The target is the Hpt domain-containing protein from Candidatus Magnetobacterium casensis.

Target sequence: MAFEEDDEVIATYIEETSDRLDEIEDTLLGIHRTSRQEQEALLHGIFRCAHSIKAGANLLNLKHIEAISHSMENVLQFFRQHRHLPDEDAVTVLLSAIDGIRDLLRDIRVGRTSNISPAGVVSIVERLNMLMGQLHKP

Starting binder: MTRAELEEDYRKKKAKFILLLMLATFIYNNGGEEDDNREEMDEIFAQLPIYSEMLEEIARALA

Every structure and every effect on binding we discuss is predicted by computation, not measured.

## Design 1

We begin by changing the binder's isoleucine 18 to leucine and glutamate 43 to aspartate. Ile18, on helix 1, rests against target Val9; Glu43, on helix 2, forms a salt bridge with target Arg48.

This design outperforms the start in silico and becomes the incumbent. Yet both new residues only graze those partners, and binder Asp36 loses a backbone hydrogen bond to Arg48. The contacts don't explain the gain.

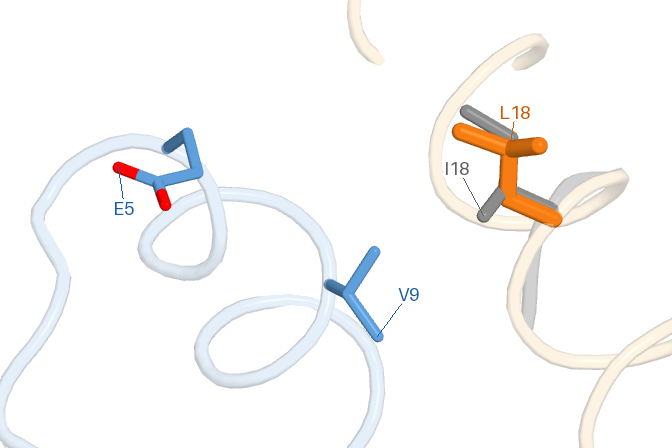
Isoleucine 18 to leucine, with the old side chain gray, the new one orange, and target Glu5 and Val9 blue. Here and below, any dashes link polar atoms that lie close in one sampled model; the text counts only contacts that most of the models share.

## Design 2

Next come methionine 22 to arginine, glutamate 40 to methionine and alanine 63 to serine. Met22 touches target Leu59, Glu40 meets target Arg48, His51 and Ser52, and Ala63 has no lasting partner.

In silico, the trio outperforms the incumbent and is kept. Arg22 retains Leu59 and adds a salt bridge to target Asp6. Met40 trades polar bonds for packing across target His51, Ser52 and Ala55. Either the charge pair or the nonpolar surface could be responsible.

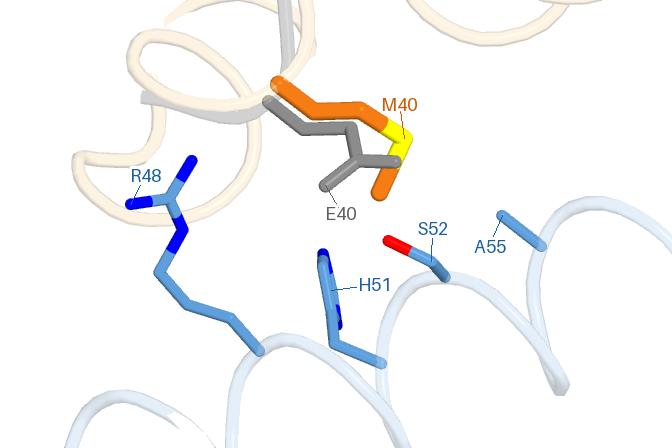
Glutamate 40 to methionine, beside target Arg48, His51, Ser52 and Ala55.

## Design 3

Now take lysine 14 to arginine and leucine 19 to valine. Lys14 just brushes target Glu5, while Leu19 nestles against target Val9, Thr12 and Tyr13.

The pair underperforms heavily in silico, with no reliable placement on the target. Valine may be too short to fill leucine's space, though this design doesn't isolate it.

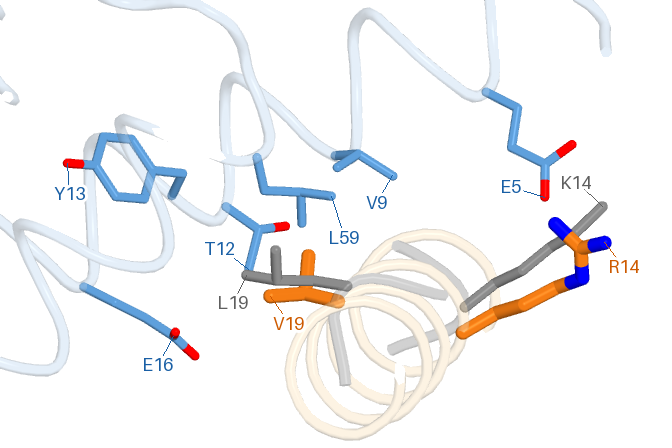
Leucine 19 to valine and lysine 14 to arginine, near target Glu5, Val9, Thr12 and Tyr13.

## Design 4

Here we have phenylalanine 26 to methionine and aspartate 35 to proline. Phe26 lies against target Asn58 and Leu59; Asp35 makes no consistent contact.

The result outperforms the incumbent in silico, so both mutations carry forward. Met26 keeps the ring's partners and reaches target Ala55, while binder Ala15 picks up target Val9. A flexible chain may fit this patch better, or proline may steady helix 2.

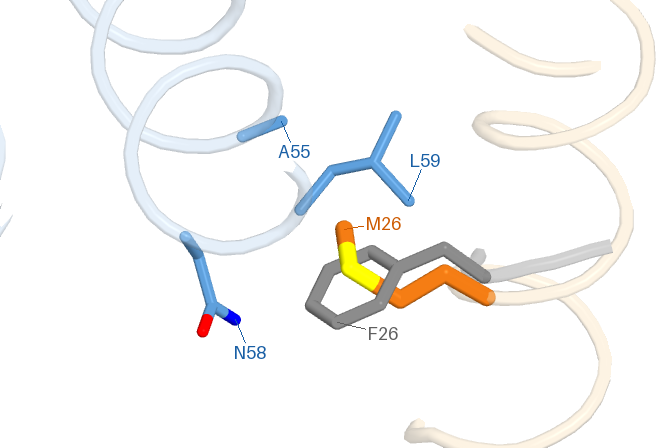
Phenylalanine 26 to methionine, with target Ala55, Asn58 and Leu59.

## Design 5

Consider leucine 19 to methionine with methionine 26 to phenylalanine. Leu19 covers target Val9, Thr12 and Tyr13, and Met26 covers target Ala55, Asn58 and Leu59.

This one underperforms by a wide margin in silico. Met19 keeps the same neighbors, but the Ala55 and Val9 contacts we just gained disappear. Restoring the ring may cost that packing, and methionine may match leucine's shape poorly.

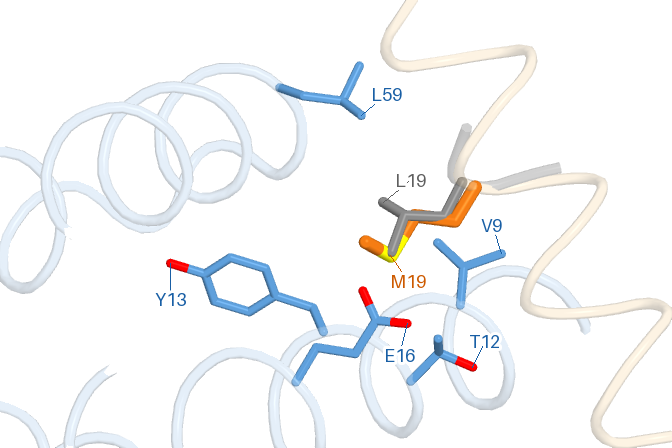
Leucine 19 to methionine, facing target Val9, Thr12 and Tyr13.

## Design 6

The mutations are leucine 19 to threonine, arginine 22 to histidine and aspartate 36 to threonine. Leu19 sits by target Tyr13, Arg22 pairs with target Asp6, and Asp36 pairs with target Arg80 while touching Phe47 and His51.

Together they greatly underperform in silico, and the binder's position becomes uncertain. Plausibly, they remove hydrophobic packing and salt bridges at once.

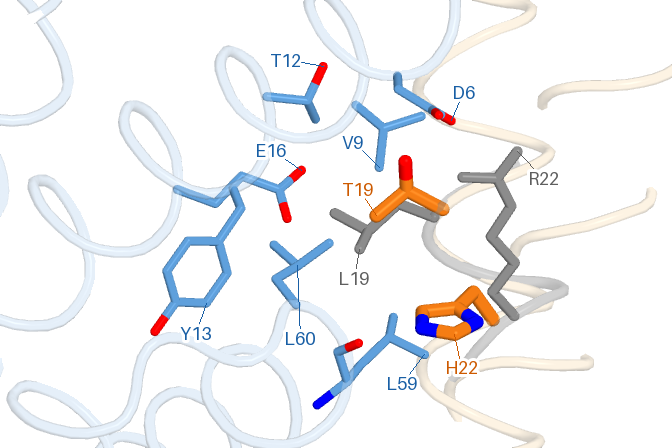
Leucine 19 to threonine and arginine 22 to histidine, overlaid on the earlier pose near target Asp6, Tyr13 and Leu59.

## Design 7

On helix 2, we change glutamate 39 to glycine, methionine 40 to leucine and aspartate 43 to tryptophan. In the incumbent, both acids form salt bridges with target Arg48, and Met40 spans target His51, Ser52 and Ala55.

The design underperforms severely in silico, and no convincing complex emerges. Losing the acids probably leaves Arg48 unpaired, and glycine may loosen the helix.

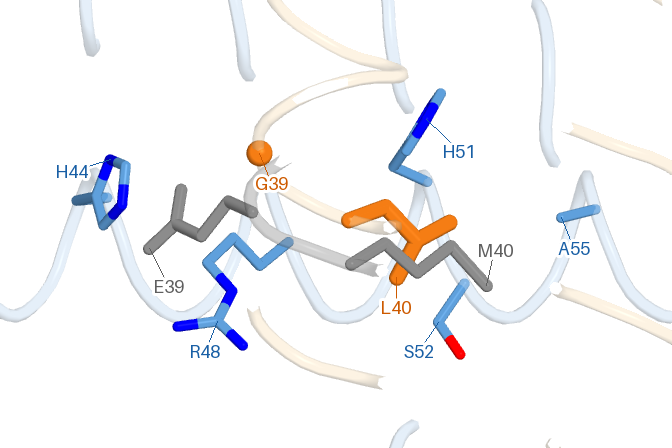
Methionine 40 to leucine and glutamate 39 to glycine, near target His44, Arg48 and His51.

## Design 8

This design combines methionine 26 to isoleucine, asparagine 37 to aspartate and methionine 40 to phenylalanine. The methionines both touch target Ala55, and Asn37 hydrogen-bonds to target His51.

In silico, it underperforms the incumbent by far. Asp37 and Phe40 preserve their predecessors' contacts, but Ile26 holds only target Leu59, and binder Ala15 and Asp36 lose some packing. Less flexible side chains may seat the helices poorly.

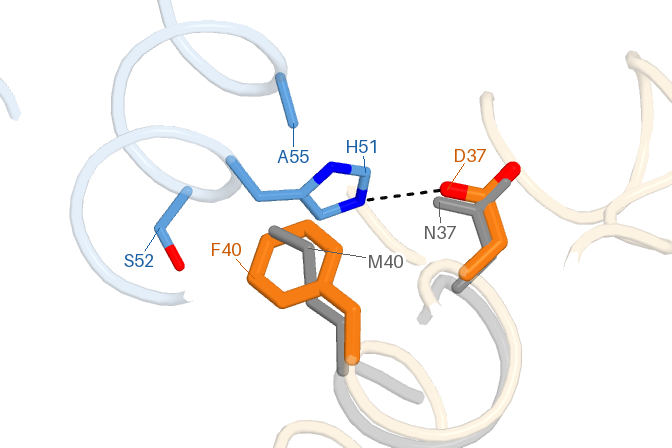
Methionine 40 to phenylalanine and asparagine 37 to aspartate, with target His51, Ser52 and Ala55.

## Design 9

Next are arginine 11 to alanine, arginine 22 to glutamine and asparagine 37 to aspartate. Arg11 has no regular partner, Arg22 meets target Asp6 and Leu59, and Asn37 bonds to target His51.

Again the design strongly underperforms in silico. Ala11 grazes target Glu8 and Asp37 keeps its bond, but Gln22 loses the Asp6 salt bridge. That loss is a reasonable suspect, although each mutation makes the binder more negative, which may not suit the target's acidic stretch.

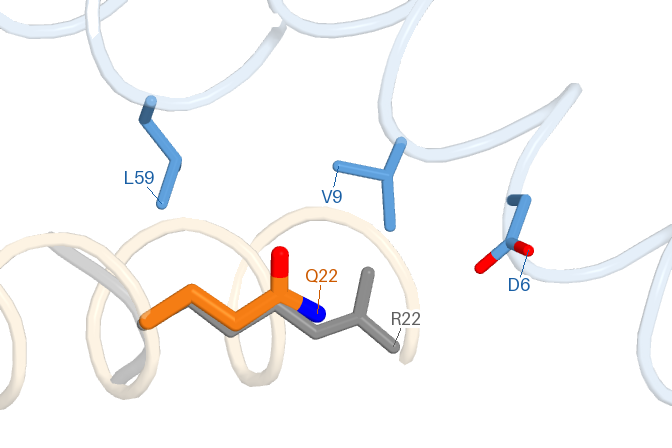
Arginine 22 to glutamine, beside target Asp6, Val9 and Leu59.

## Design 10

What about lysine 14 to arginine with tyrosine 28 to glutamate? Lys14 now forms a salt bridge with target Glu5, and Tyr28 has no stable contact.

The design roughly ties in silico, and the incumbent stays. Arg14 keeps the bridge and Glu28 remains unengaged, suggesting that either positive side chain serves at 14.

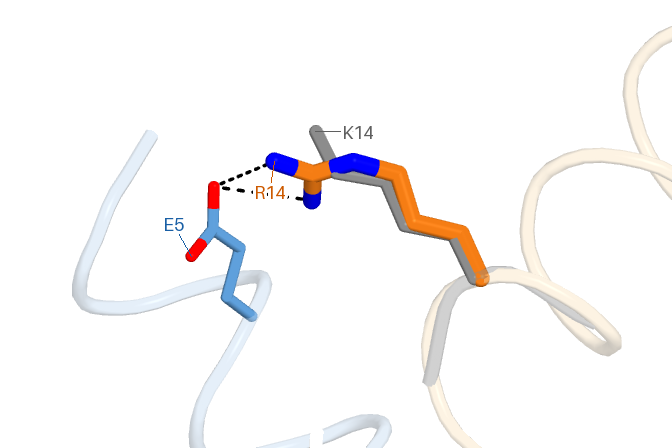
Lysine 14 to arginine, opposite target Glu5.

## Design 11

We turn to aspartate 9 to serine and arginine 38 to glutamine. Neither original residue consistently touches the target.

Performance in silico is essentially unchanged, and neither mutation is kept. Both replacements stay off the interface, which probably explains the tie. A new salt bridge from binder Arg11 to target Glu8 brings no evident advantage.

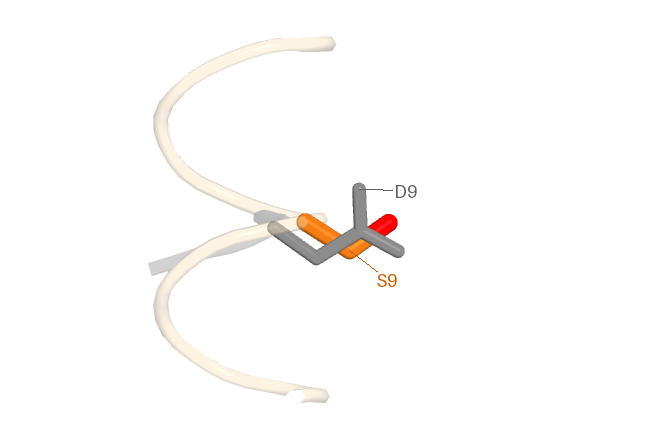
Aspartate 9 to serine, with no target residue near enough to draw.

## Design 12

Now come leucine 19 to phenylalanine, methionine 40 to glycine and aspartate 43 to leucine. The originals contact the target around Tyr13, His51 and Arg48, respectively.

This combination underperforms drastically in silico and yields no trustworthy arrangement. The ring may crowd its site, glycine offers no side chain for packing, and leucine cannot pair with a charge; any could contribute.

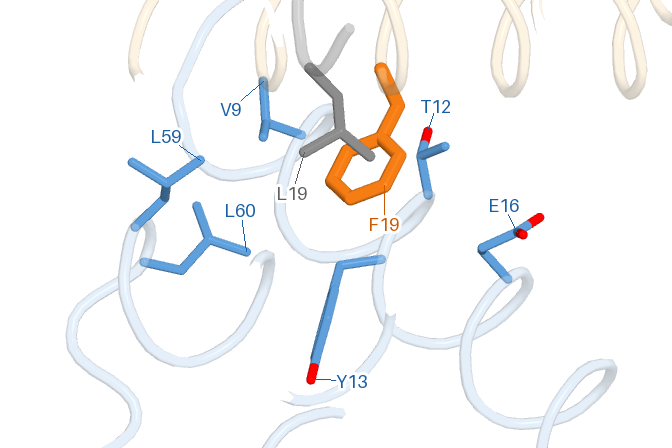
Leucine 19 to phenylalanine, among target Val9, Thr12, Tyr13 and Leu59.

## Design 13

Take alanine 15 to valine and leucine 19 to isoleucine. Ala15 lies against target Glu8 and Val9; Leu19, a turn along, meets target Val9, Thr12 and Tyr13.

In silico the pair underperforms sharply, leaving the docking unresolved. Both replacements branch close to the backbone, which may suit neither the helix nor this snug surface.

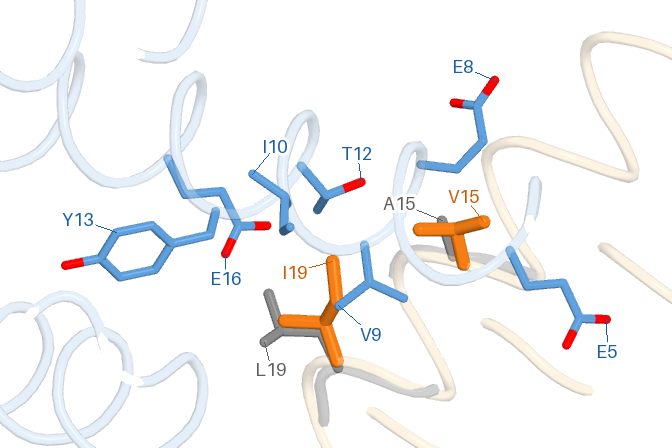
Leucine 19 to isoleucine and alanine 15 to valine, superimposed on the earlier pose by target Glu8, Val9 and Tyr13.

## Design 14

Here the mutations are arginine 11 to lysine and alanine 15 to arginine. Arg11 lacks a persistent contact, while Ala15 tucks against target Glu8 and Val9.

The design underperforms greatly in silico, and its contacts can't be read with confidence. Despite the nearby acid, arginine may simply be too large for alanine's space.

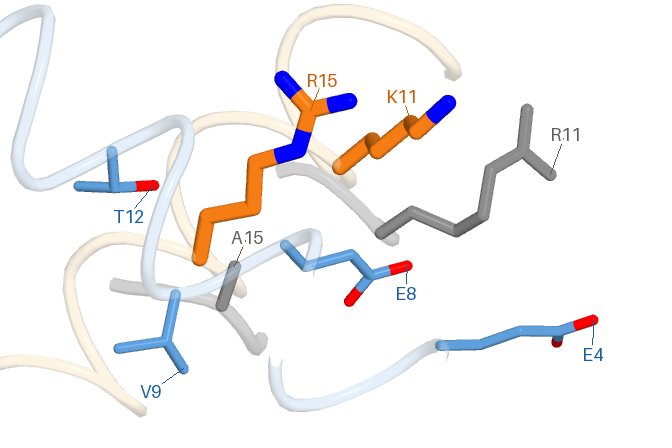
Alanine 15 to arginine and arginine 11 to lysine, near target Glu4, Glu8, Val9 and Thr12.

## Design 15

Next, lysine 12 to isoleucine accompanies glutamate 39 to aspartate. Lys12 skims target Thr12; Glu39 hydrogen-bonds to target His44 and forms a salt bridge with target Arg48.

This design underperforms the incumbent in silico. Ile12 has no regular contact, and Asp39 loses His44 and scarcely reaches Arg48. Since aspartate keeps the charge, length may matter here.

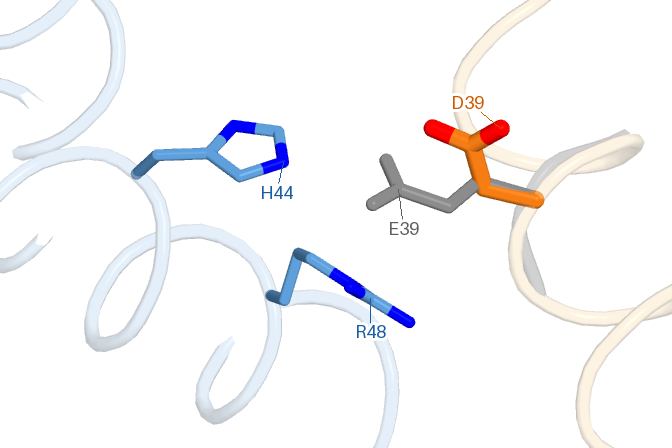
Glutamate 39 to aspartate, with target His44 and Arg48.

## Design 16

Consider leucine 23 to lysine and methionine 40 to glutamine. Leu23 leans on target Ala55 and Leu59, and Met40 on target His51, Ser52 and Ala55.

The pair underperforms by a long way in silico. Both new residues hydrogen-bond to Ser52, but the binder shifts, and its positions 23 and 26 lose Leu59. Polar bonds apparently fail to repay the lost hydrophobic packing.

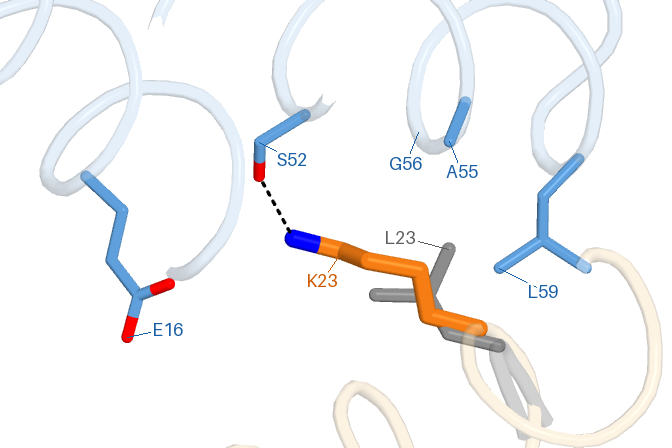
Leucine 23 to lysine, near target Ser52, Ala55 and Leu59.

## Design 17

This design joins aspartate 9 to serine with lysine 14 to arginine. Asp9 has no steady partner, and Lys14 pairs with target Glu5.

It runs about level in silico, so the incumbent remains. Ser9 stays unengaged and Arg14 preserves the salt bridge. That tolerance points to Val19 as the likelier problem in design 3.

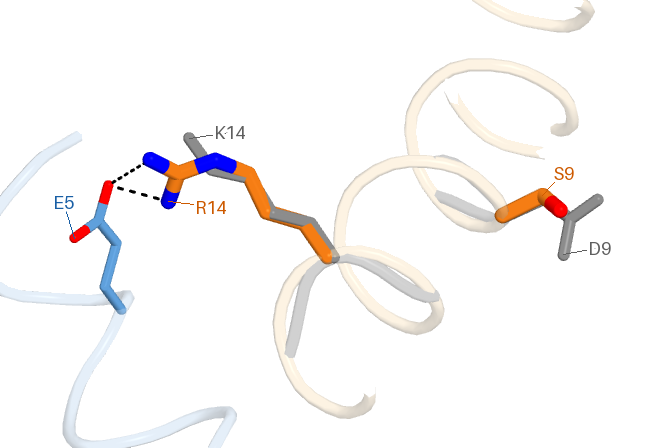
Lysine 14 to arginine and aspartate 9 to serine, with target Glu5.

## Design 18

Now we change methionine 40 to lysine and aspartate 43 to glutamate. Met40 lies across target His51, Ser52 and Ala55, and Asp43 pairs with target Arg48.

In silico, the result heavily underperforms, with no dependable binding geometry. The starting binder accommodates Glu43, so suspicion falls on lysine, which would bring positive charge near Arg48.

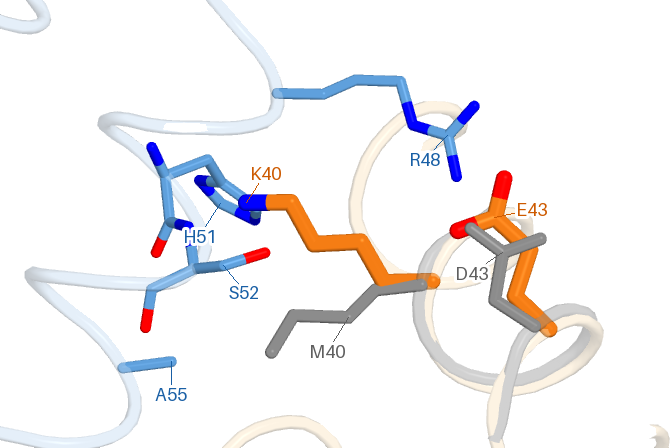
Methionine 40 to lysine and aspartate 43 to glutamate, placed on the earlier pose beside target Arg48, His51, Ser52 and Ala55.

## What the predictions favor

The best overall is design 4, which far outperforms the start in silico and has a confidently predicted interface. It carries Leu18, Arg22, Met26, Pro35, Met40, Asp43 and Ser63.

Its sequence: MTRAELEEDYRKKKAKFLLLLRLATMIYNNGGEEPDNREMMDDIFAQLPIYSEMLEEIARALS

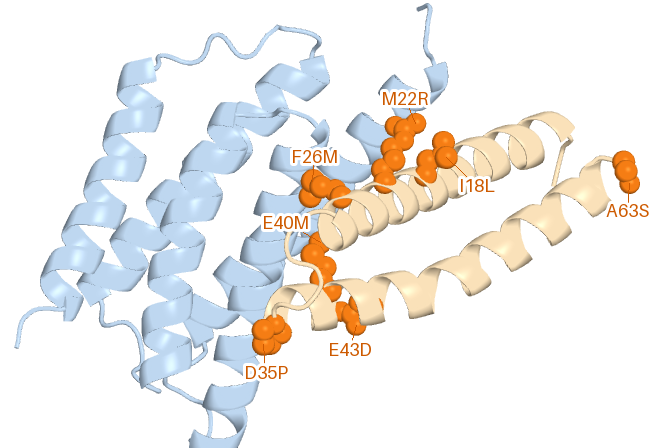
The whole final complex, with the target pale blue, the binder pale orange, and side chains that differ from the start as orange spheres.

On the binder's helix 1, the predictions favor a small alanine at 15 and leucines at 18 and 19 around target Val9. Every design replacing Leu19 fares much worse, though each carries other mutations too. Binder Leu23, Met26 and Met40 gather around target Ala55, where nonpolar, adaptable side chains appear to fit best.

Around that core, the predictions favor complementary charges. Helix 1 offers lysine or arginine at 14 to target Glu5, Lys16 to target Glu16, and Arg22 to target Asp6. Helix 2 offers Asp36 to target Arg80, Glu39 and Asp43 to target Arg48, and a hydrogen bond from Asn37 to target His51.

Because the mutations come in groups, the cautions are inferences. For predicted binding, avoid bulk at binder position 15, reshaping 19, putting polar or positive side chains at 23 and 40, removing the charge at 22, and shortening the acid at 39.